User: How does a small helical binder grip a surface where greasy and aromatic side chains lie among acidic ones? The target is a phosphopantetheine attachment site domain from Prochlorococcus sp. MIT 1306.

Target: MEVPLSSNQQTSNIDGLSIGYNDFRSWLLKYVDDVWGLPDGFDMDNGDICFEEIGLDSLEAHMMASLIEDDFNITFDPGILLEHSTLNKLASHFTK

Starting binder: NAIFAGLSPADAKLMRKYLRKIDRKLKKVKKELLKFMSEREADRRVRRARRKNIIFVKSKILNQ

Predicted structure:
Amino acid sequence: MEVPLSSNQQTSNIDGLSIGYNDFRSWLLKYVDDVWGLPDGFDMDNGDICFEEIGLDSLEAHMMASLIEDDFNITFDPGILLEHSTLNKLASHFTK
Amino acid sequence: NAIFAGLSPADAKLMRKYLRKIDRKLKKVKKELLKFMSEREADRRVRRARRKNIIFVKSKILNQ
């Protein structure tokens, strides 16, 4: 299935997850914006968020992980949010 | 109730589903926080986290 693989290159699977890098990154950015706020003029296409700088702690990691699990119907260890330094790195990790 | 303001009956049902999940998770996290802080401080952090996550979930429901 050569052509279908090309048409699906923005998706990856975590126990059946079929969301691409840009879509998962957009979900993460919306969460960060709603919970902490994004700076004015943040580059929505290429900008990054350092989780340590916004103050993501163990409590916030558990809550964010729980909503990721619910919205994408996957298992997501909150510790992964504490191990990855930035939002873009997290999105890359889970979509390829 | 301000949480449900502006939600259709169907969206309110979905919001209640998310609230139950949020509160179940926060109950578990509060038990862990109590190992390291007073109940007053744990309750304060839990209430803040609950408010933030309700804002996210409601925004998501309204934008679907």
């Amino acid at each position: 299935m050569e052509v279908p693989l090309s048409s699906n290159q923005q998706t990856s699977n975590i126990d059946g997850l079929s969301i691409g890098y840009n879509d998962f990154r957009s979900w993460l950015l919306k969460y960060v914006d709603d919970v902490w706020g994004l700076p004015d003029g943040f580059d929505m296409d290429n900008g990054d968020i350092c989780f340590e700088e916004i103050g993501l702690d163990s409590l916030e990691a558990h809550m964010m992980a729980s909503l990721i699990e619910d919205d994408f119907n996957i298992t997501f260890d909150p510790g992964i949010l504490l191990e990855h330094s930035t939002l873009n790195k997290l999105a890359s990790h889970f979509t390829k | 109730n301000a949480i449900f303001a502006g939600l259709s009956p169907a969206d309110a049902k979905l919001m209640r589903k998310y609230l139950r999940k949020i509160d179940r998770k926060l109950k578990k996290v509060k038990k862990e926080l109590l190992k390291f802080m007073s109940e007053r401080e744990a309750d304060r952090r839990v209430r803040r986290a609950r408010r933030k996550n309700i804002i996210f979930v409601k925004s998501k429901i309204l934008n679907q």

Expert: It has to cover the nonpolar patches while leaving the charges either partnered or in water. Here the binder's first helix runs along the target's Leu59, His62, Met63, Ser66, Asp70 and Asp71, and its second reaches the target's Trp27, Tyr31, Val35 and Leu67. All structures and binding changes described here are computed predictions, not laboratory measurements. Each step mutates the template, meaning the best binder so far.

User: What happens with tryptophan in place of Tyr18 and asparagine in place of Phe56?

Expert: Predicted binding is sharply reduced, and the variant cannot be placed reliably. In the template, Tyr18 hydrogen-bonds to the target's Asp71, while Phe56 sits among the target's Trp27, Lys30, Tyr31, Asp34 and Leu67. Tryptophan lacks the hydroxyl, and asparagine is small and polar for such a pocket, so either could be responsible.

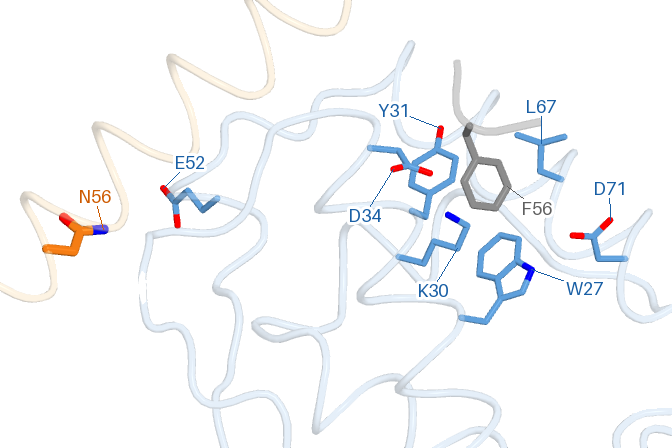
Asparagine in place of Phe56, overlaid on the template's pose near target Trp27, Tyr31 and Leu67, with the old side chain gray, the new one orange and target residues blue. Only one of the repeated predictions is pictured each time, with dashes for its possible hydrogen bonds; the text follows the consensus of the predictions, so the two can differ.

User: And alanine in place of Leu26?

Expert: It is predicted to impair binding. Leu26, on the first helix, rests against the target's Met63. The variant's position is uncertain, but a methyl group probably covers too little of that methionine.

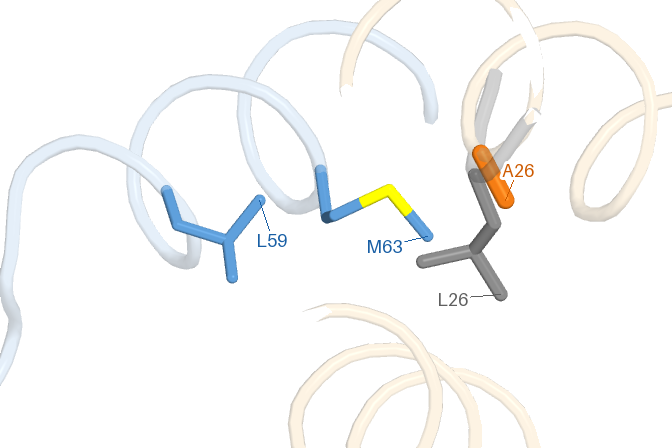
Alanine in place of Leu26, with target Leu59 and Met63.

User: What about lysine in place of Arg45, tyrosine in place of Phe56 and leucine in place of Val57?

Expert: These second-helix mutations give a large predicted loss, with no dependable binding mode. Arg45 only grazes the target's Asp57 and Leu59, and Val57 its Leu67. Phe56 has the most contact to lose, and an added hydroxyl may fit its pocket poorly, though its effect is not isolated.

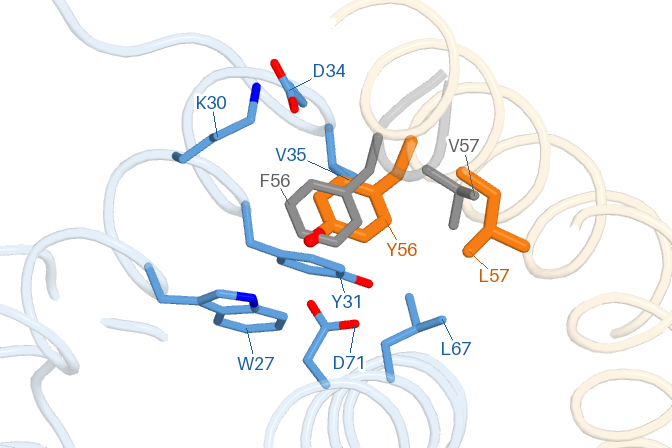
Tyrosine in place of Phe56 and leucine in place of Val57, with target Trp27, Tyr31 and Leu67.

User: Threonine in place of Ile22, with tryptophan in place of Phe56?

Expert: The pair underperforms in silico, and its placement is doubtful. Threonine adds polarity where Ile22 brushes the target's Met63, and tryptophan asks the Phe56 pocket to hold a larger ring. Either might be the cause.

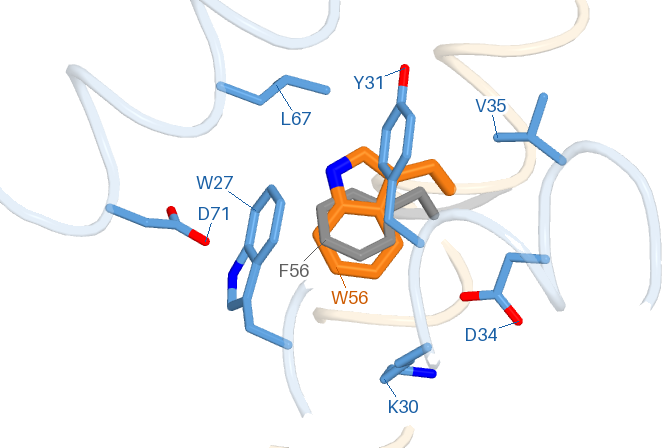
Tryptophan in place of Phe56, with target Trp27, Tyr31, Val35 and Leu67.

User: How about threonine in place of Lys25 and leucine in place of Val29?

Expert: Predicted binding is improved, and this becomes the template. Lys25 lies across the target's His62, Met63 and Ser66, and threonine keeps the last two. Leu29, like the valine, meets the target's Leu59 and His62. Elsewhere, the binder's Lys21 gains the target's Ser66 and its Lys52 hydrogen-bonds to the backbone of the target's Val35, while its Ala49 loses the target's Leu59. Removing a charge beside methionine may help, as may a larger nonpolar group a turn away.

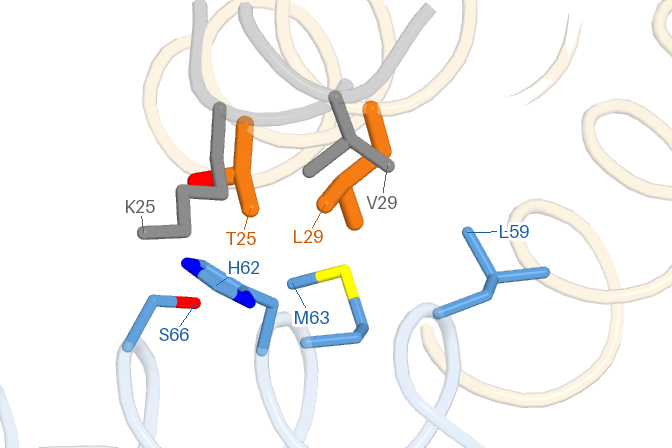
Threonine in place of Lys25 and leucine in place of Val29, with target Leu59, His62, Met63 and Ser66.

User: On this template, what does alanine in place of Leu26 do?

Expert: It is again predicted to destabilize the complex. Alanine hardly reaches the target's Met63, which leucine covers. The binder's Thr25 picks up the target's His62, and its Glu32 and Phe36 the target's Leu59, but its Leu29 loses His62 and its Lys52 loses the backbone bond. The new contacts apparently do not make up for these losses.

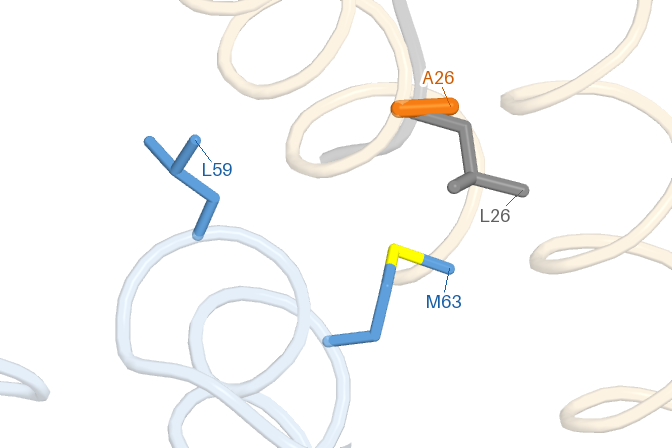
Alanine in place of Leu26, beside target Leu59 and Met63.

User: Arginine in place of Lys21, valine in place of Ile22 and arginine in place of Lys60?

Expert: Predicted binding falls steeply, and no trustworthy arrangement emerges. The template's Lys21 and Lys60 form salt bridges with the target's Asp70 and Asp71 respectively, and its Ile22 lies against the target's Met63. Arginine keeps the charge but changes its shape and reach, while valine shortens a nonpolar contact. The individual effects cannot be separated.

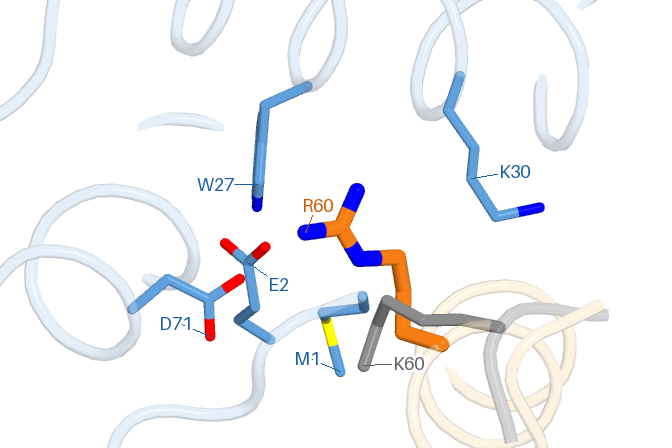
Arginine in place of Lys60, with target Trp27, Lys30 and Asp71.

User: What about phenylalanine in place of Val57, with arginine in place of Lys60?

Expert: This is predicted to impair binding severely, leaving the complex poorly defined. Val57 now touches the target's Leu67, where a ring may be too bulky. Arginine might also disturb the salt bridge from Lys60 to the target's Asp71, but it is not tested alone.

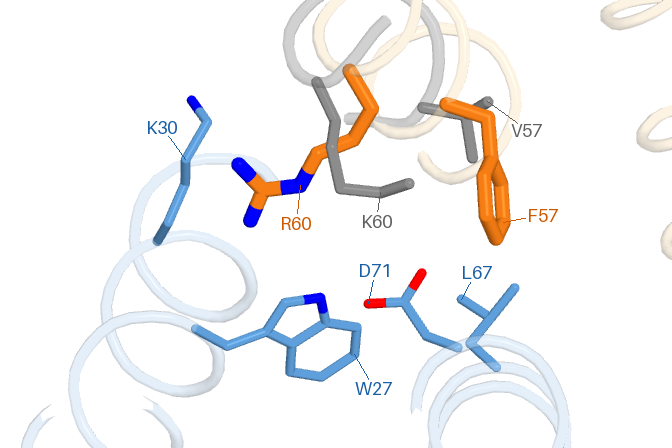
Phenylalanine in place of Val57 and arginine in place of Lys60, with target Trp27, Leu67 and Asp71.

User: And arginine in place of Lys17?

Expert: It brings a predicted gain and is carried forward. Lys17, on the first helix, has no lasting contact, whereas arginine forms a salt bridge with the target's Asp70. Its longer reach and broad guanidinium group probably suit that carboxylate.

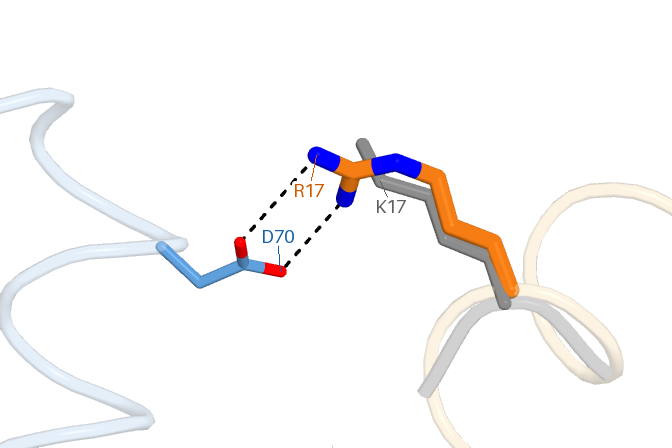
Arginine in place of Lys17, with target Asp70.

User: Valine in place of Lys21?

Expert: Valine outperforms lysine in silico and joins the template. By now Lys21 only leans on the target's Ser66, without its earlier salt bridge. Valine sits against the target's Asp70, and the binder's Val57 regains contact with the target's Leu67. With Arg17 pairing with the aspartate, a second flexible positive side chain may be unnecessary.

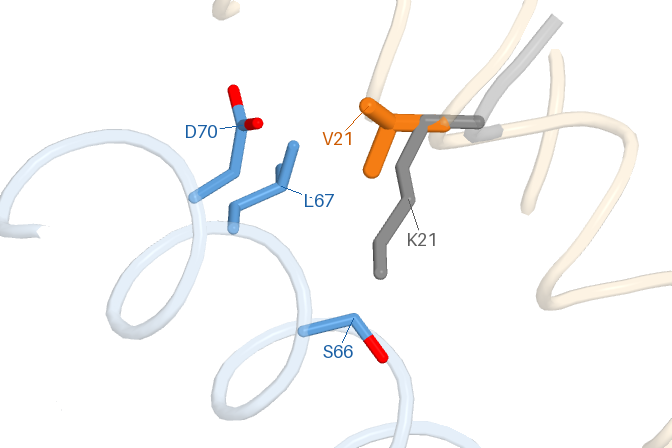
Valine in place of Lys21, with target Ser66, Leu67 and Asp70.

User: What does isoleucine in place of Asn53 do?

Expert: It is predicted to destabilize the complex greatly, and the binder's location becomes uncertain. Asn53, on the second helix, hydrogen-bonds to the target's Tyr31 and nestles against its Met63 and Leu67. Isoleucine cannot make that bond, and its branched bulk may crowd the space.

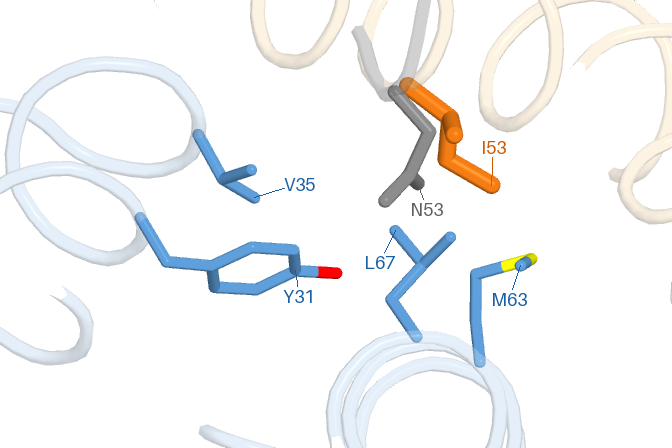
Isoleucine in place of Asn53, overlaid on the template's pose near target Tyr31, Met63 and Leu67.

User: Leucine in place of Phe56?

Expert: The predicted loss is large, with no reliable placement. This single mutation isolates the ring's role. Leucine is also hydrophobic, so the pocket around the target's Trp27, Tyr31 and Leu67 seems to need phenylalanine's flat shape and size as well.

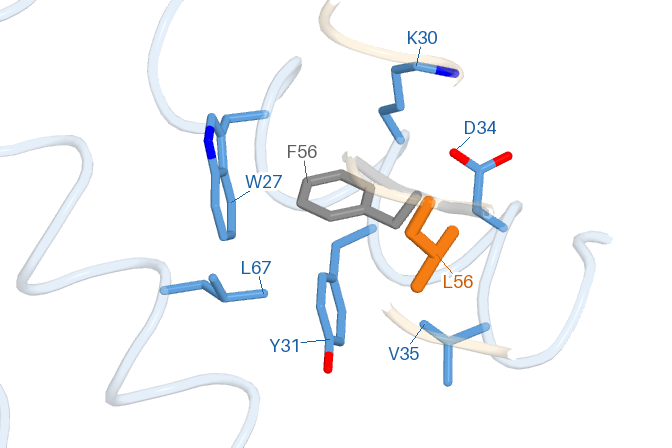
Leucine in place of Phe56, overlaid on the template's pose near target Trp27, Tyr31 and Leu67.

User: Phenylalanine in place of Leu26, plus glycine in place of Ala49?

Expert: The variant underperforms badly in silico and has no convincing fit. A ring may overfill the space Leu26 occupies against the target's Met63. Ala49 merely skims the target's Leu59, but glycine could loosen the second helix, so the cause stays open.

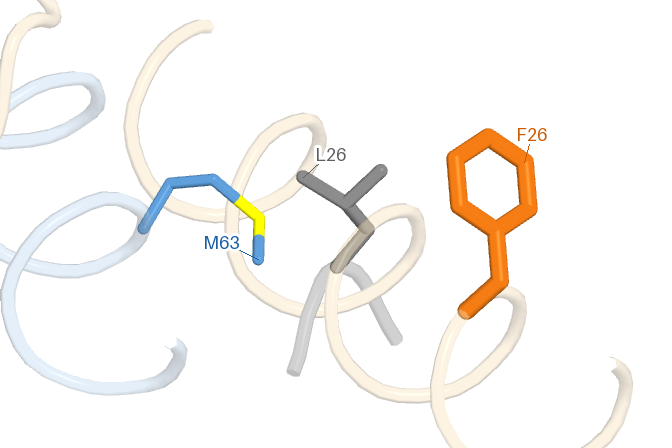
Phenylalanine in place of Leu26, overlaid on the template's pose near target Met63.

User: What about proline in place of the binder's Lys35 and alanine in place of Val57?

Expert: Together they are predicted to improve binding, and both are kept. Neither lysine nor proline, late in the first helix, holds a contact with the target, and alanine gives up valine's contact with the target's Leu67. Meanwhile the binder's Tyr18 settles against Leu67, and its Arg17 adds a hydrogen bond to the backbone of the target's Asp70. The mutated residues' own contacts do not explain the result, though the binder may seat a little differently.

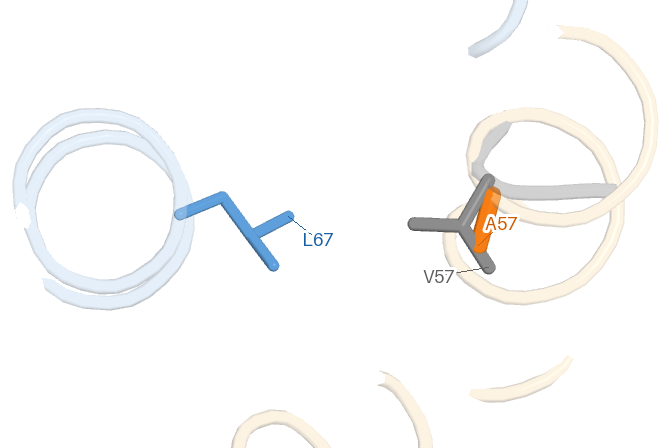
Alanine in place of Val57, with target Leu67.

User: Arginine in place of Lys52, alanine in place of Asn53 and arginine in place of Ile55?

Expert: Predicted binding is improved, and all three enter the template. Arg52 stays against the target's Val35, trading lysine's backbone hydrogen bond for a salt bridge with the target's Glu60. Arg55 hydrogen-bonds to the backbone of the target's Asp34 and Val35, where isoleucine has no stable contact. Ala53 keeps the target's Met63 but loses its Tyr31 and Leu67. No single mutation earns the credit, but the Tyr31 hydrogen bond seems dispensable here, which makes crowding a likelier explanation for the isoleucine result at 53.

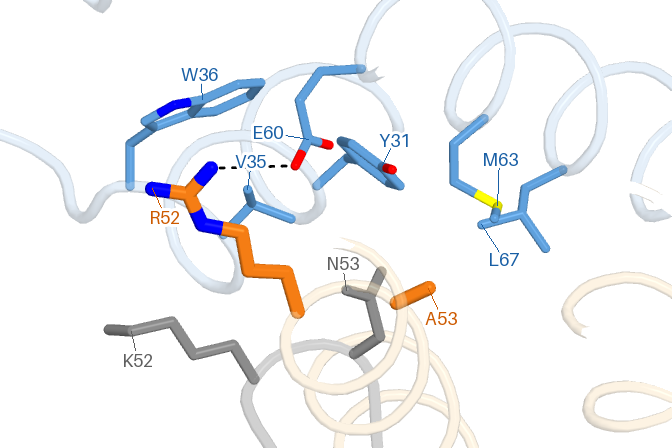
Arginine in place of Lys52 and alanine in place of Asn53, with target Tyr31, Val35, Glu60 and Met63.

User: Aspartate in place of Tyr18, with tyrosine in place of Phe56?

Expert: Predicted binding is greatly reduced, and the modelled arrangement is unreliable. Tyr18 covers the target's Leu67 and hydrogen-bonds to its Asp71, so aspartate would remove a ring and bring like charges together. Tyrosine at 56 again adds a hydroxyl to the pocket at the target's Trp27 and Tyr31. Either could contribute.

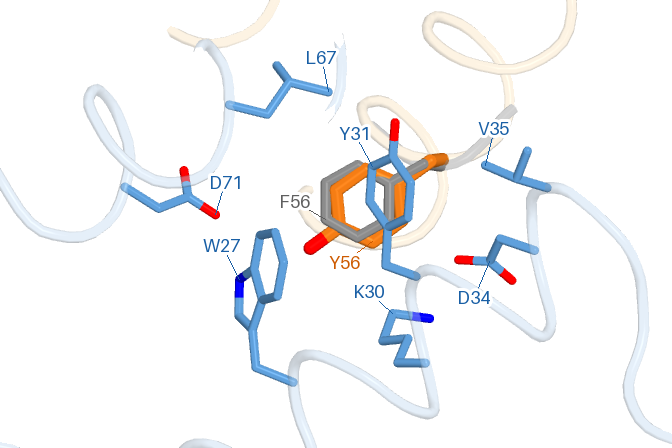
Tyrosine in place of Phe56, with target Trp27, Tyr31, Asp34 and Leu67.

User: Which design comes out best overall?

Expert: The template carrying Arg17, Val21, Thr25, Leu29, Pro35, Arg52, Ala53, Arg55 and Ala57. Its predicted binding is far better than the starting binder's, and its interface is modelled with confidence.

Final binder: NAIFAGLSPADAKLMRRYLRVIDRTLKKLKKELLPFMSEREADRRVRRARRRAIRFAKSKILNQ

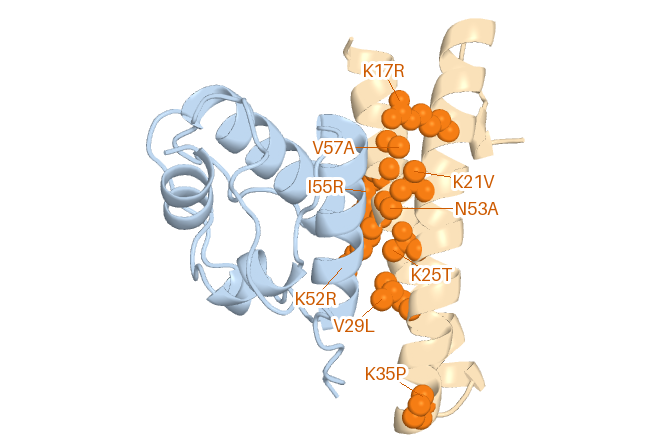
The whole final complex, with the target pale blue, the binder pale orange and side chains that differ from the start as orange spheres.

User: So what does this target want from a binder?

Expert: The predictions favor a closely fitted nonpolar center with polar contacts around it. The binder's Phe56 fills the pocket at the target's Trp27, Tyr31 and Leu67. Its Ile22, Thr25, Leu26 and Ala53 surround the target's Met63, with Val21 and Leu29 extending the contact to the target's Ser66 and His62.

Around that center, they favor Arg17 for the target's Asp70, Tyr18 and Lys60 for its Asp71, Arg52 for its Glu60, and Arg55 for the backbone of its Asp34 and Val35. The binder's Ser59 adds hydrogen bonds to the target's Lys30 and Asp34. Several of these preferences rest on combined mutations.

The clearest things to avoid in the binder are leucine at 56, alanine at 26 and isoleucine at 53, each a predicted loss on its own. Other replacements for Phe56 or Tyr18, larger residues at 26 or 57, and arginine at 60 are also suspect, though they appear only alongside other mutations.